# Side-chain changes in a nanobody modelled against a Fis-like protein

## Sequences and site

Target, a putative Fis-like DNA-binding protein from Betaproteobacteria: MSKSTNLSEAVKHSIEIYFKDLQGERAHGIYSMVIESVEKTLIEEILKRTQGNQSEAAEMLGINRNTLRTKMKKFKFL

Starting nanobody (VHH): QLQLVESGGGLVQPGGSLRLSCEASGFSVSTAATGWYRQAPGKQRELVAFIIGEDSTSYADSVKGRFTISRDNAKNTVYLQMNSLRPEDTAIYYCAARDLYDENDPQYWGKGTPVTVSS

Predicted structure:
């Protein structure tokens, strides 16, 4: 249930802007673009809630600590 | 020696401004999760502002729009700009950081810098 911003609506809006900006070029990499943006933001927000505690963040995210650290390296937190 | 050293606290009139500095030694603020906390007499320590990653920040509701956390990686320092200060902002302000790069996820605290807002 959405009380402010629906995630599905945000993705739809982002896709609309992407295609408007494409100006006839071939679309490429949309899956990674969307998933990585969402994933980076999710990790940022959870790490802020745990004040940088990676063990607590991993527990809240439902992933193990090693997986979290791999994603943190991917998104340049490390 | 790993440490955080706060500075910039003092006495200021309501409506005034102060900038607090937190200089880190022994680890990099660029790969740290750093926060400013405060503790007023008789109250629990509370998070005021937090910075992580590429300048991703958050603030306590009581300071939003008045306080700004920022970071200077070249000086290995985190700042708290405090504007429009109120008497209820009076507290000892502490800097704390987690060095995310270290696999043990250690947290470090400064000794605190007192801030008094009084007319």
């Amino acid at each position: 249930m959405s009380k402010s911003t629906n995630l599905s609506e945000a993705v739809k809006h982002s896709i609309e802007i992407y295609f408007k900006d494409l100006q006839g070029e071939r679309a490429h990499g949309i899956y990674s673009m969307v998933i990585e943006s969402v994933e980076k933001t999710l990790i940022e927000e959870i790490l802020k809630r745990t004040q940088g505690n990676q063990s607590e963040a991993a527990e809240m995210l439902g992933i193990n600590r090693n997986t979290l650290r791999t994603k943190m390296k991917k998104f340049k937190f490390l | 020696q790993l440490q955080l050293v706060e500075s910039g606290g003092g006495l200021v009139q309501p409506g005034g401004s102060l900038r607090l500095s937190c200089e880190a030694s022994g680890f990099s603020v660029s790969t740290a999760a750093t926060g400013w906390y405060r503790q007023a007499p008789g109250k629990q320590r509370e998070l005021v502002a937090f910075i992580i990653g590429e300048d991703s920040t958050s603030y306590a509701d009581s300071v939003k729009g008045r306080f700004t956390i920022s970071r200077d990686n070249a000086k290995n320092t985190v700042y708290l700009q405090m504007n429009s200060l109120r008497p209820e902002d009076t507290a000892i302000y502490y800097c704390a950081a987690r060095d995310l790069y270290d696999e043990n996820d250690p947290q470090y605290w400064g000794k605190g810098t007192p801030v008094t807002v009084s007319s």

All structures and binding effects described here were computed, and none was measured. Numbering runs sequentially along each chain and follows no antibody scheme.

The site spanned target helices, the Q51–N53 loop and the C-terminus. Binder framework residues Y37 and L47, with F50 of CDR2, surrounded target Q51, while CDR2 lay along the helix bearing target E44, L47 and K48. In CDR3, R98 met the target loop, L100 rested against target G52, Q54 and M72, and D105 formed a salt bridge with target R65. T31 of CDR1 touched target L78.

Each variant was made from and compared with the template, the best design up to that point.

## G53V+R98Y+E103N+D105N

G53V+R98Y+E103N+D105N ranked far worse than the starting design and could not be placed reliably on the target. Binder R98 had hydrogen-bonded to the backbone of target Q51, and binder D105 had paired with target R65. Losing either interaction may have mattered, but the four changes were not separable.

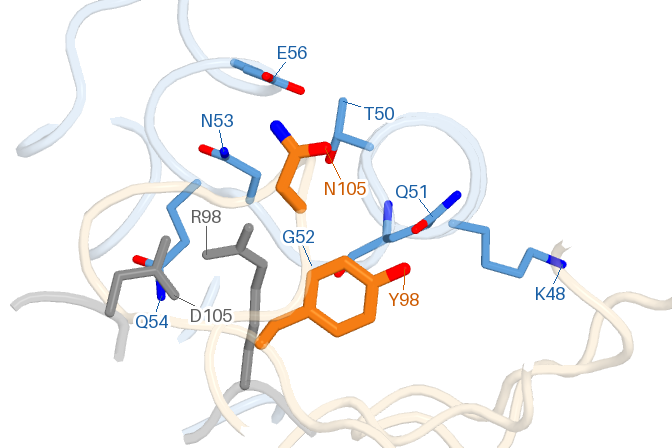
R98Y and D105N laid onto the template's pose near target Q51, G52, N53 and Q54, with old side chains gray, new ones orange and target residues blue. Here and below, any dashes link polar atoms that lie close in one sampled model; a bond that most other predictions lack is treated as absent in the text.

## E54I+L100F+E103L+D105N

E54I+L100F+E103L+D105N was predicted to impair binding severely, and no dependable complex emerged. The binder lost three acidic side chains facing a site rich in lysine and arginine. Among them, D105 became an amide, which cannot form a salt bridge with target R65.

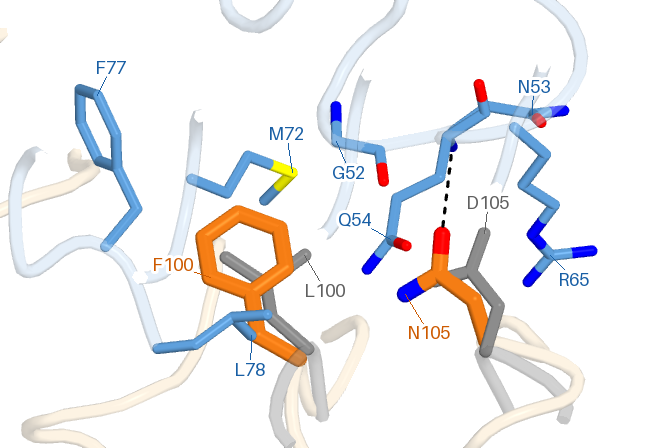
L100F and D105N beside target Q54, R65, M72 and F77.

## F50L+G53E+L100K+N104D

F50L+G53E+L100K+N104D was a much poorer predicted binder, with an uncertain position on the target. The changes removed the binder's ring against target K48 and Q51 and introduced a charge where leucine had met target M72. Burying that lysine would probably be costly.

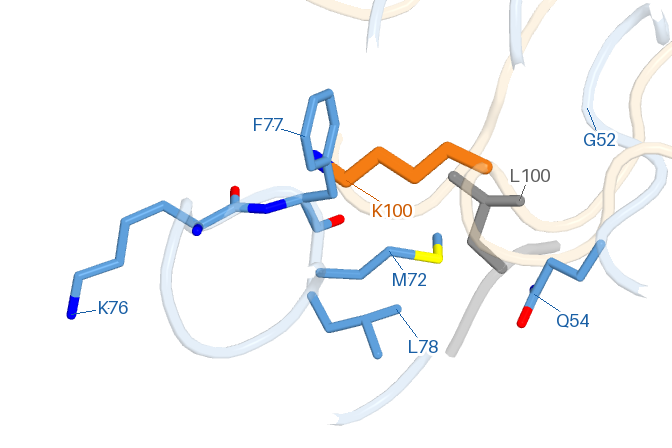
L100K laid onto the template's pose, near target G52, Q54 and M72.

## L100F+Y101E

L100F+Y101E ranked better and became the template. Binder F100 kept leucine's packing against target G52, Q54 and M72 and also reached F77, although the backbone hydrogen bond to Q54 was lost. Binder E101 only grazed the target, giving up the backbone bond that tyrosine had made to target R69.

Fuller coverage of a hydrophobic patch by the larger ring was the likeliest explanation, though neither change was tested alone. The result also suggested that L100F had been held back earlier by the changes accompanying it.

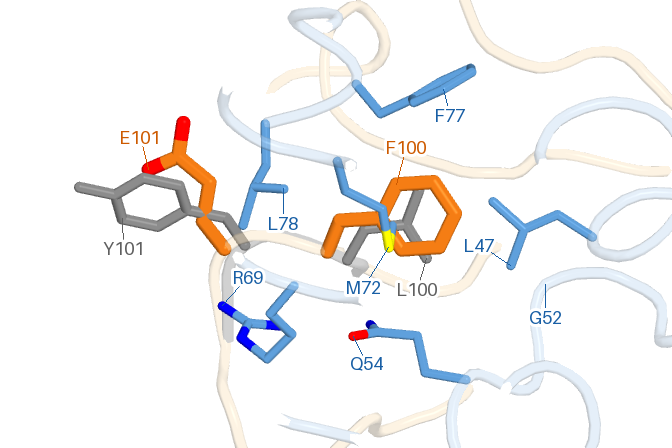
L100F and Y101E with target Q54, R69, M72, F77 and L78.

## I52V+S58T+F100Y+D105R

I52V+S58T+F100Y+D105R underperformed in silico. Binder Y100 still covered target M72 and F77, but R105 lost aspartate's hold on target Q54, perhaps repelled by nearby target R65. Binder Y37 and L47 also stopped packing against target Q51, as did binder F50 against target K48.

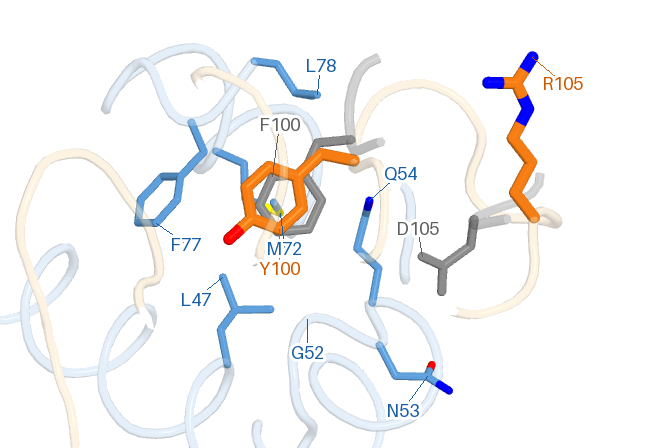
F100Y and D105R near target N53, Q54, M72 and F77.

## I52L+E54T

I52L+E54T was predicted to improve binding and was carried forward. Binder L52 kept target L47 and K48 as neighbours while exchanging target F77 for E44. Binder T54 gave up a salt bridge with target K40, instead packing against K40 and F77 and hydrogen-bonding to E44. Nearby, binder S56 gained packing with target K48, and binder F100 with target L47.

A small, neutral hydroxyl side chain plausibly suited this mixed surface, where a carboxylate attracted to target K40 must also sit near acidic E44.

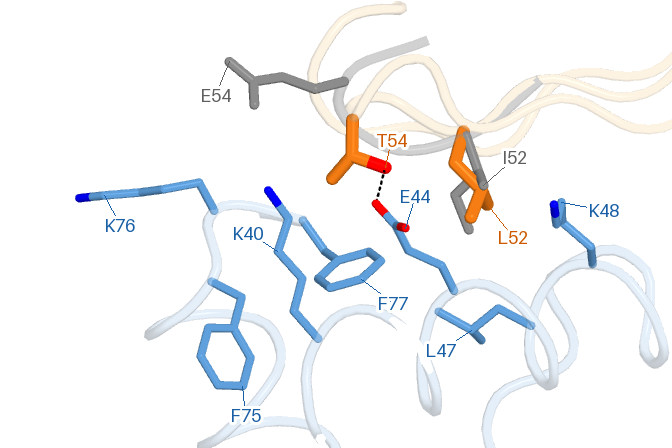
I52L and E54T against target K40, E44, L47, K48 and F77.

## F50A+R98G

F50A+R98G was predicted to be highly damaging and yielded no reliable binding geometry. Binder F50 and R98 had together covered target K48 and the Q51–N53 loop. Truncating both presumably removed that support, and glycine may also have loosened CDR3.

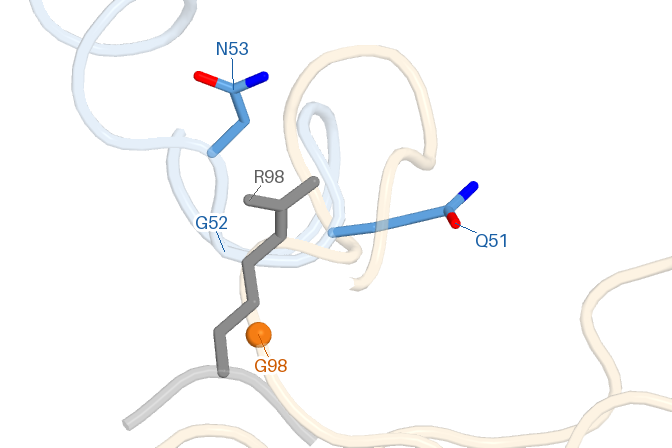
R98G laid onto the template's pose beside target Q51, G52 and N53.

## L52I+T54D

L52I+T54D ranked worse. Binder D54 restored the salt bridge with target K40 but lost the hydrogen bond to E44 and the packing against F77. Target L47 also lost contact with binder positions 52 and 100. This near reversal of I52L+E54T suggested that the salt bridge was worth less than the contacts it replaced.

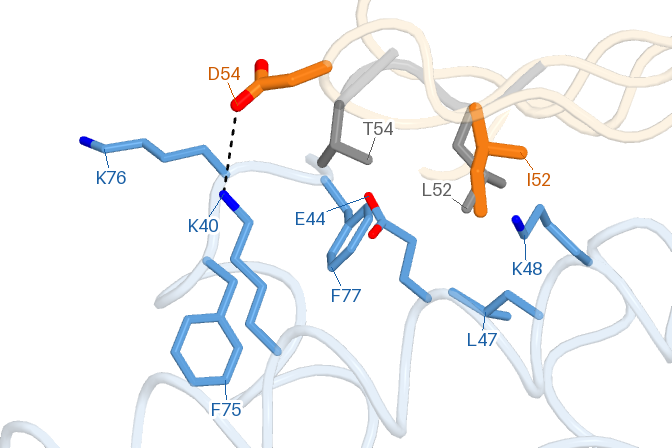
L52I and T54D with target K40, E44, L47 and F77.

## F100I+E103D

With F100I+E103D, the design became a far poorer predicted binder. Binder I100 packed only against target L78, whereas the template's ring had also covered L47, G52, Q54, M72 and F77. Binder D103 gained salt bridges with target R65 and R69, but these apparently could not compensate for the uncovered patch.

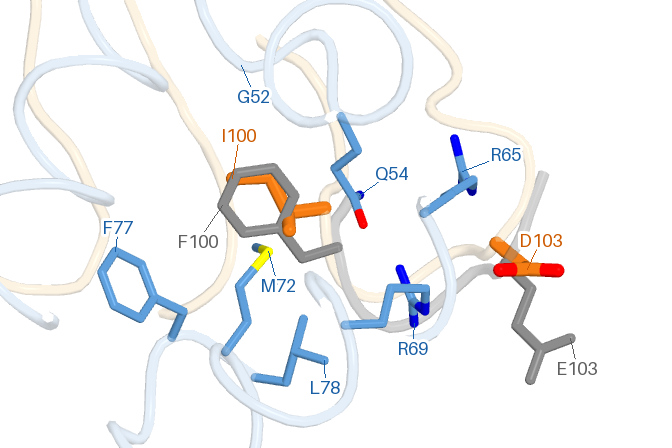
F100I and E103D near target R65, R69, M72 and L78.

## F50I+T54V+R98K+F100L

F50I+T54V+R98K+F100L greatly underperformed in silico. Binder I50 retained its partners, but V54, lacking a hydroxyl, made no steady contact. Binder K98 lost the hydrogen bond to the target Q51 backbone, and L100 fell short of target L47, F77 and L78. These chemically modest changes may have had cumulative costs.

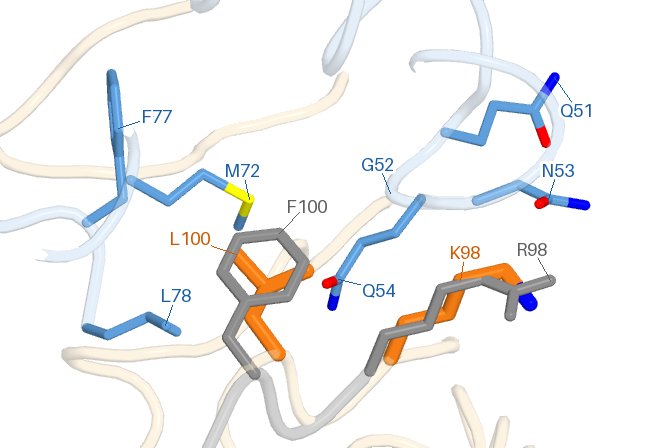
F100L and R98K beside target Q51, G52, M72 and F77.

## S30R+E103L+P106N+Q107R

S30R+E103L+P106N+Q107R was predicted to be advantageous and became the new template. Binder L103 kept the backbone hydrogen bond to target R65 and added packing against R69, whose long side chain offers some nonpolar surface. Binder R107 formed a new hydrogen bond to target Q51, while R30 only brushed the target and N106 made no steady contact.

Unchanged residues also engaged further: binder F100 bonded through its backbone to target Q54, and binder D105 gained contacts with target N53 and the S55 backbone. CDR3 may have seated better as a whole, although no single change could be credited.

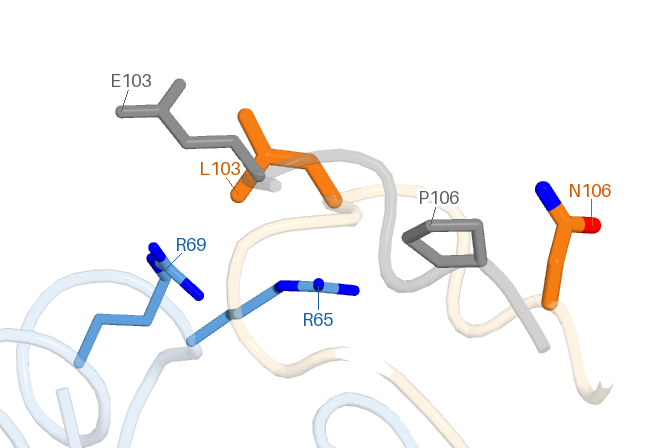
E103L and P106N with target R65 and R69.

## F50Y+R98P+E101D+L103N

F50Y+R98P+E101D+L103N ranked far worse, and its placement was unresolved. Proline could not reproduce the hydrogen bonds from binder R98 to the backbone of target T50 and Q51, and it may have distorted CDR3. The leucine that had met target R69 was also gone.

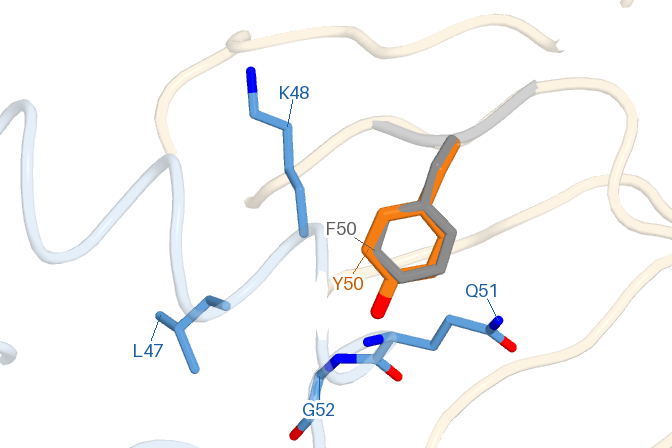
F50Y laid onto the template's pose near target K48 and Q51.

## T57V+F100R+L103V+D105S

T57V+F100R+L103V+D105S was predicted to impair binding greatly, leaving no trustworthy model of the complex. Binder R100 would bring charge to the hydrophobic patch around target M72. Serine at binder position 105 could not maintain the salt bridge with target R65.

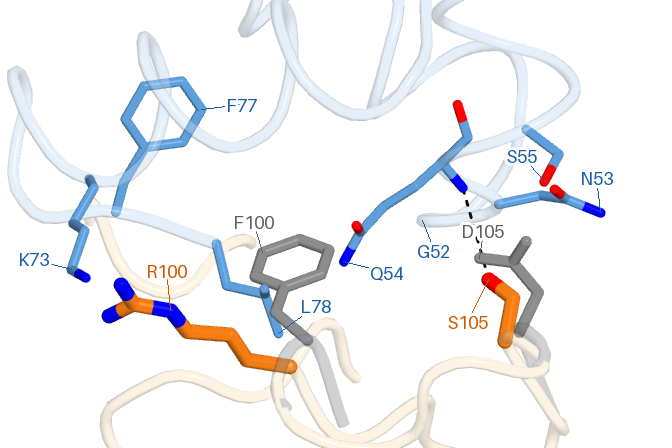
F100R and D105S near target Q54, S55, F77 and L78.

## S56Q+D102Y

A much poorer predicted binder resulted from S56Q+D102Y. Binder Q56 still touched target E44 but lost serine's packing and hydrogen bond with K48, while binder position 102 remained peripheral. Binder F100 and D105 each lost a contact with target Q54. Glutamine may have been too long for its place beside the helix.

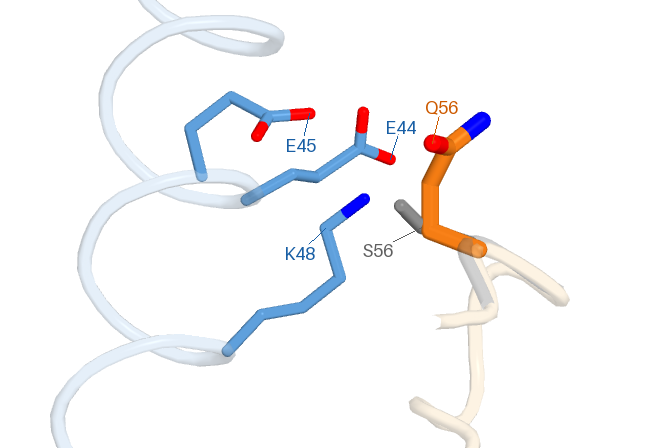
S56Q beside target E44, E45 and K48.

## D102W+N104Y

D102W+N104Y ranked worse. Neither aromatic side chain found substantial contact at these marginal positions. Binder F100 lost its backbone bond to target Q54, and binder L103 its packing against target R69, suggesting an indirect effect on the shape of CDR3.

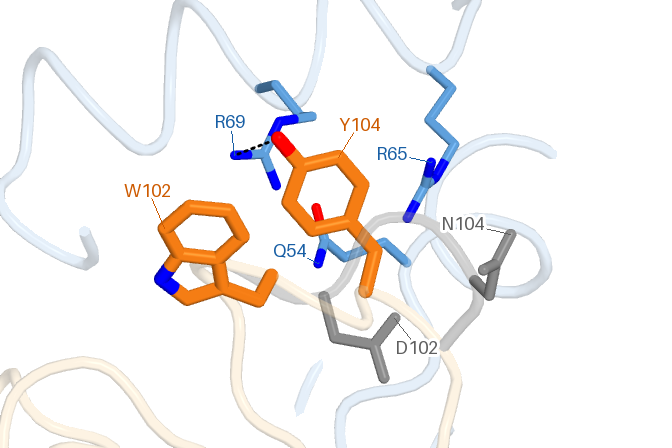
N104Y and D102W near target Q54, R65 and R69, with the template laid onto the variant's pose.

## A33L+S56H

A33L+S56H was predicted to be very damaging. Binder H56, like glutamine before it, lost its hold on target K48. Binder L33 gained packing with target Q51 and G52, but binder L47 and F50 lost theirs with Q51, and binder L52 parted from target L47. The added bulk may have displaced established contacts.

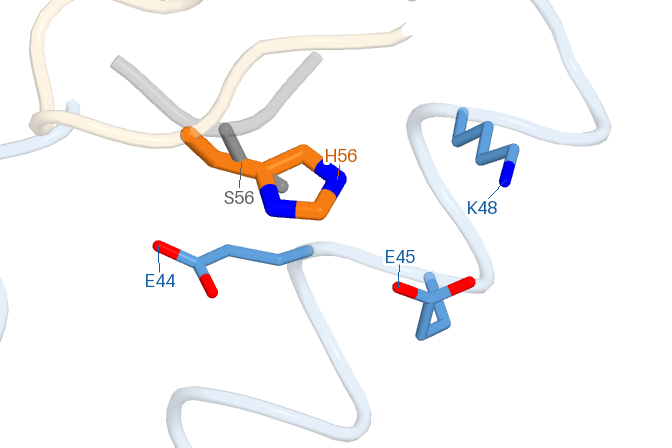
S56H beside target E44, E45 and K48.

## A33W+L52Y+F100M+D105L

A33W+L52Y+F100M+D105L underperformed by a wide margin in silico and could not be positioned with confidence. The binder lost both the F100 ring and the D105 carboxylate, which had bonded to target Q54, S55 and R65. The two new aromatic residues may also have crowded the interface.

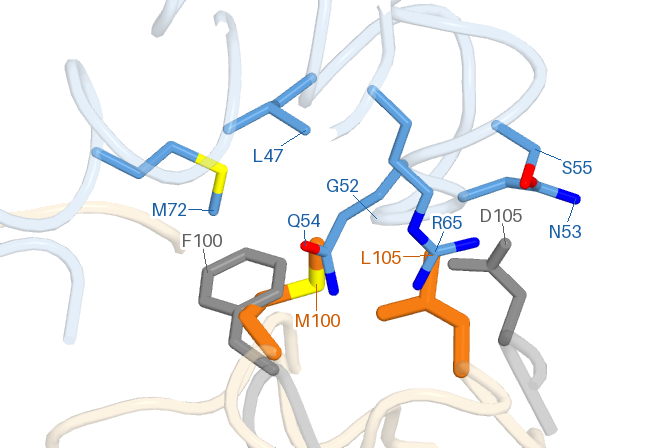
F100M and D105L laid onto the template's pose near target Q54, S55, R65 and M72.

## T54S+N104F

T54S+N104F was a poorer predicted binder. Binder S54 preserved the contacts with target E44 and F77 but, lacking threonine's methyl group, no longer packed against K40. Binder F104 scarcely reached target R65, and neighbouring L103 lost its packing with target R69. Either loss could have contributed.

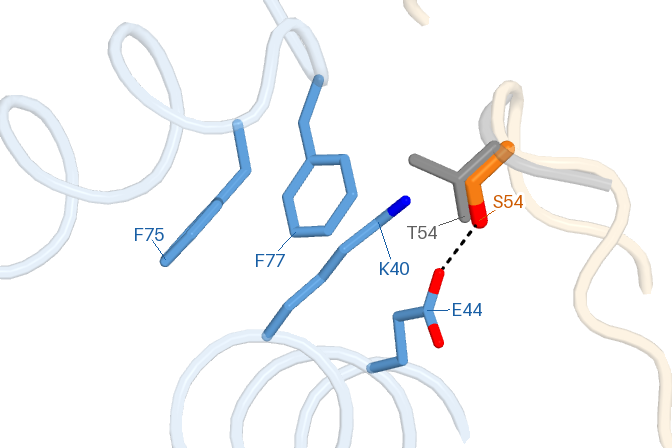
T54S with target K40, E44, F75 and F77.

## F100Y+D105T

F100Y+D105T was predicted to impair binding. Binder Y100 added a hydrogen bond to the target G52 backbone but lost packing with target L47 and F77. Binder T105 made only glancing contacts in place of aspartate's hydrogen bonds and salt bridge. Both variants containing Y100 also replaced D105, so tyrosine's own effect remained unknown.

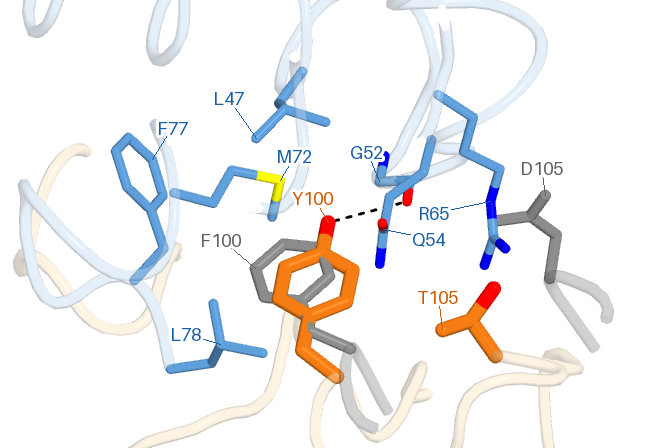
F100Y and D105T near target G52, Q54, R65, M72 and F77.

## Final design

The best design was the template obtained with S30R+E103L+P106N+Q107R, which also carried L100F+Y101E and I52L+E54T. It ranked far better than the starting nanobody, and its interface was predicted with moderate confidence.

Final sequence: QLQLVESGGGLVQPGGSLRLSCEASGFSVRTAATGWYRQAPGKQRELVAFILGTDSTSYADSVKGRFTISRDNAKNTVYLQMNSLRPEDTAIYYCAARDFEDLNDNRYWGKGTPVTVSS

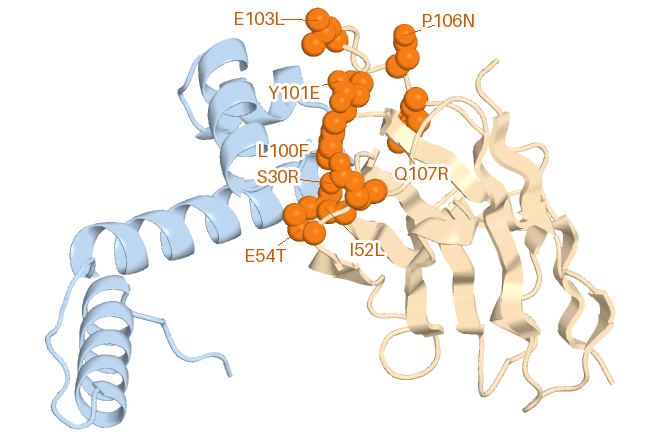
The final complex, with the target pale blue, the binder pale orange and side chains that differ from the start shown as orange spheres.

## What the predictions favored

The predictions favored phenylalanine at binder position 100, covering the hydrophobic patch of target L47, M72, F77 and L78. They also favored keeping binder R98 against the backbone of the target loop, D105 against target Q54, S55 and R65, and F50 beside target K48 and Q51. Every variant that replaced one of these four residues ranked worse, although always with other changes present.

Along the target helix from K40 to K48, the preferred binder residues were leucine at 52, threonine at 54 and a small serine at 56. In CDR3, the best design added leucine at 103 against target R69 and arginine at 107 bonded to target Q51. Binder Y37 and L47 also contacted target Q51 but were never varied.

The patterns to avoid were charged or nonaromatic residues at binder position 100, loss of the acid at 105, an acid at 54, and extra bulk at 33, 56, 102 or 104. Overall, the predictions favored close packing with the existing hydrogen bonds intact over new salt bridges gained at their expense.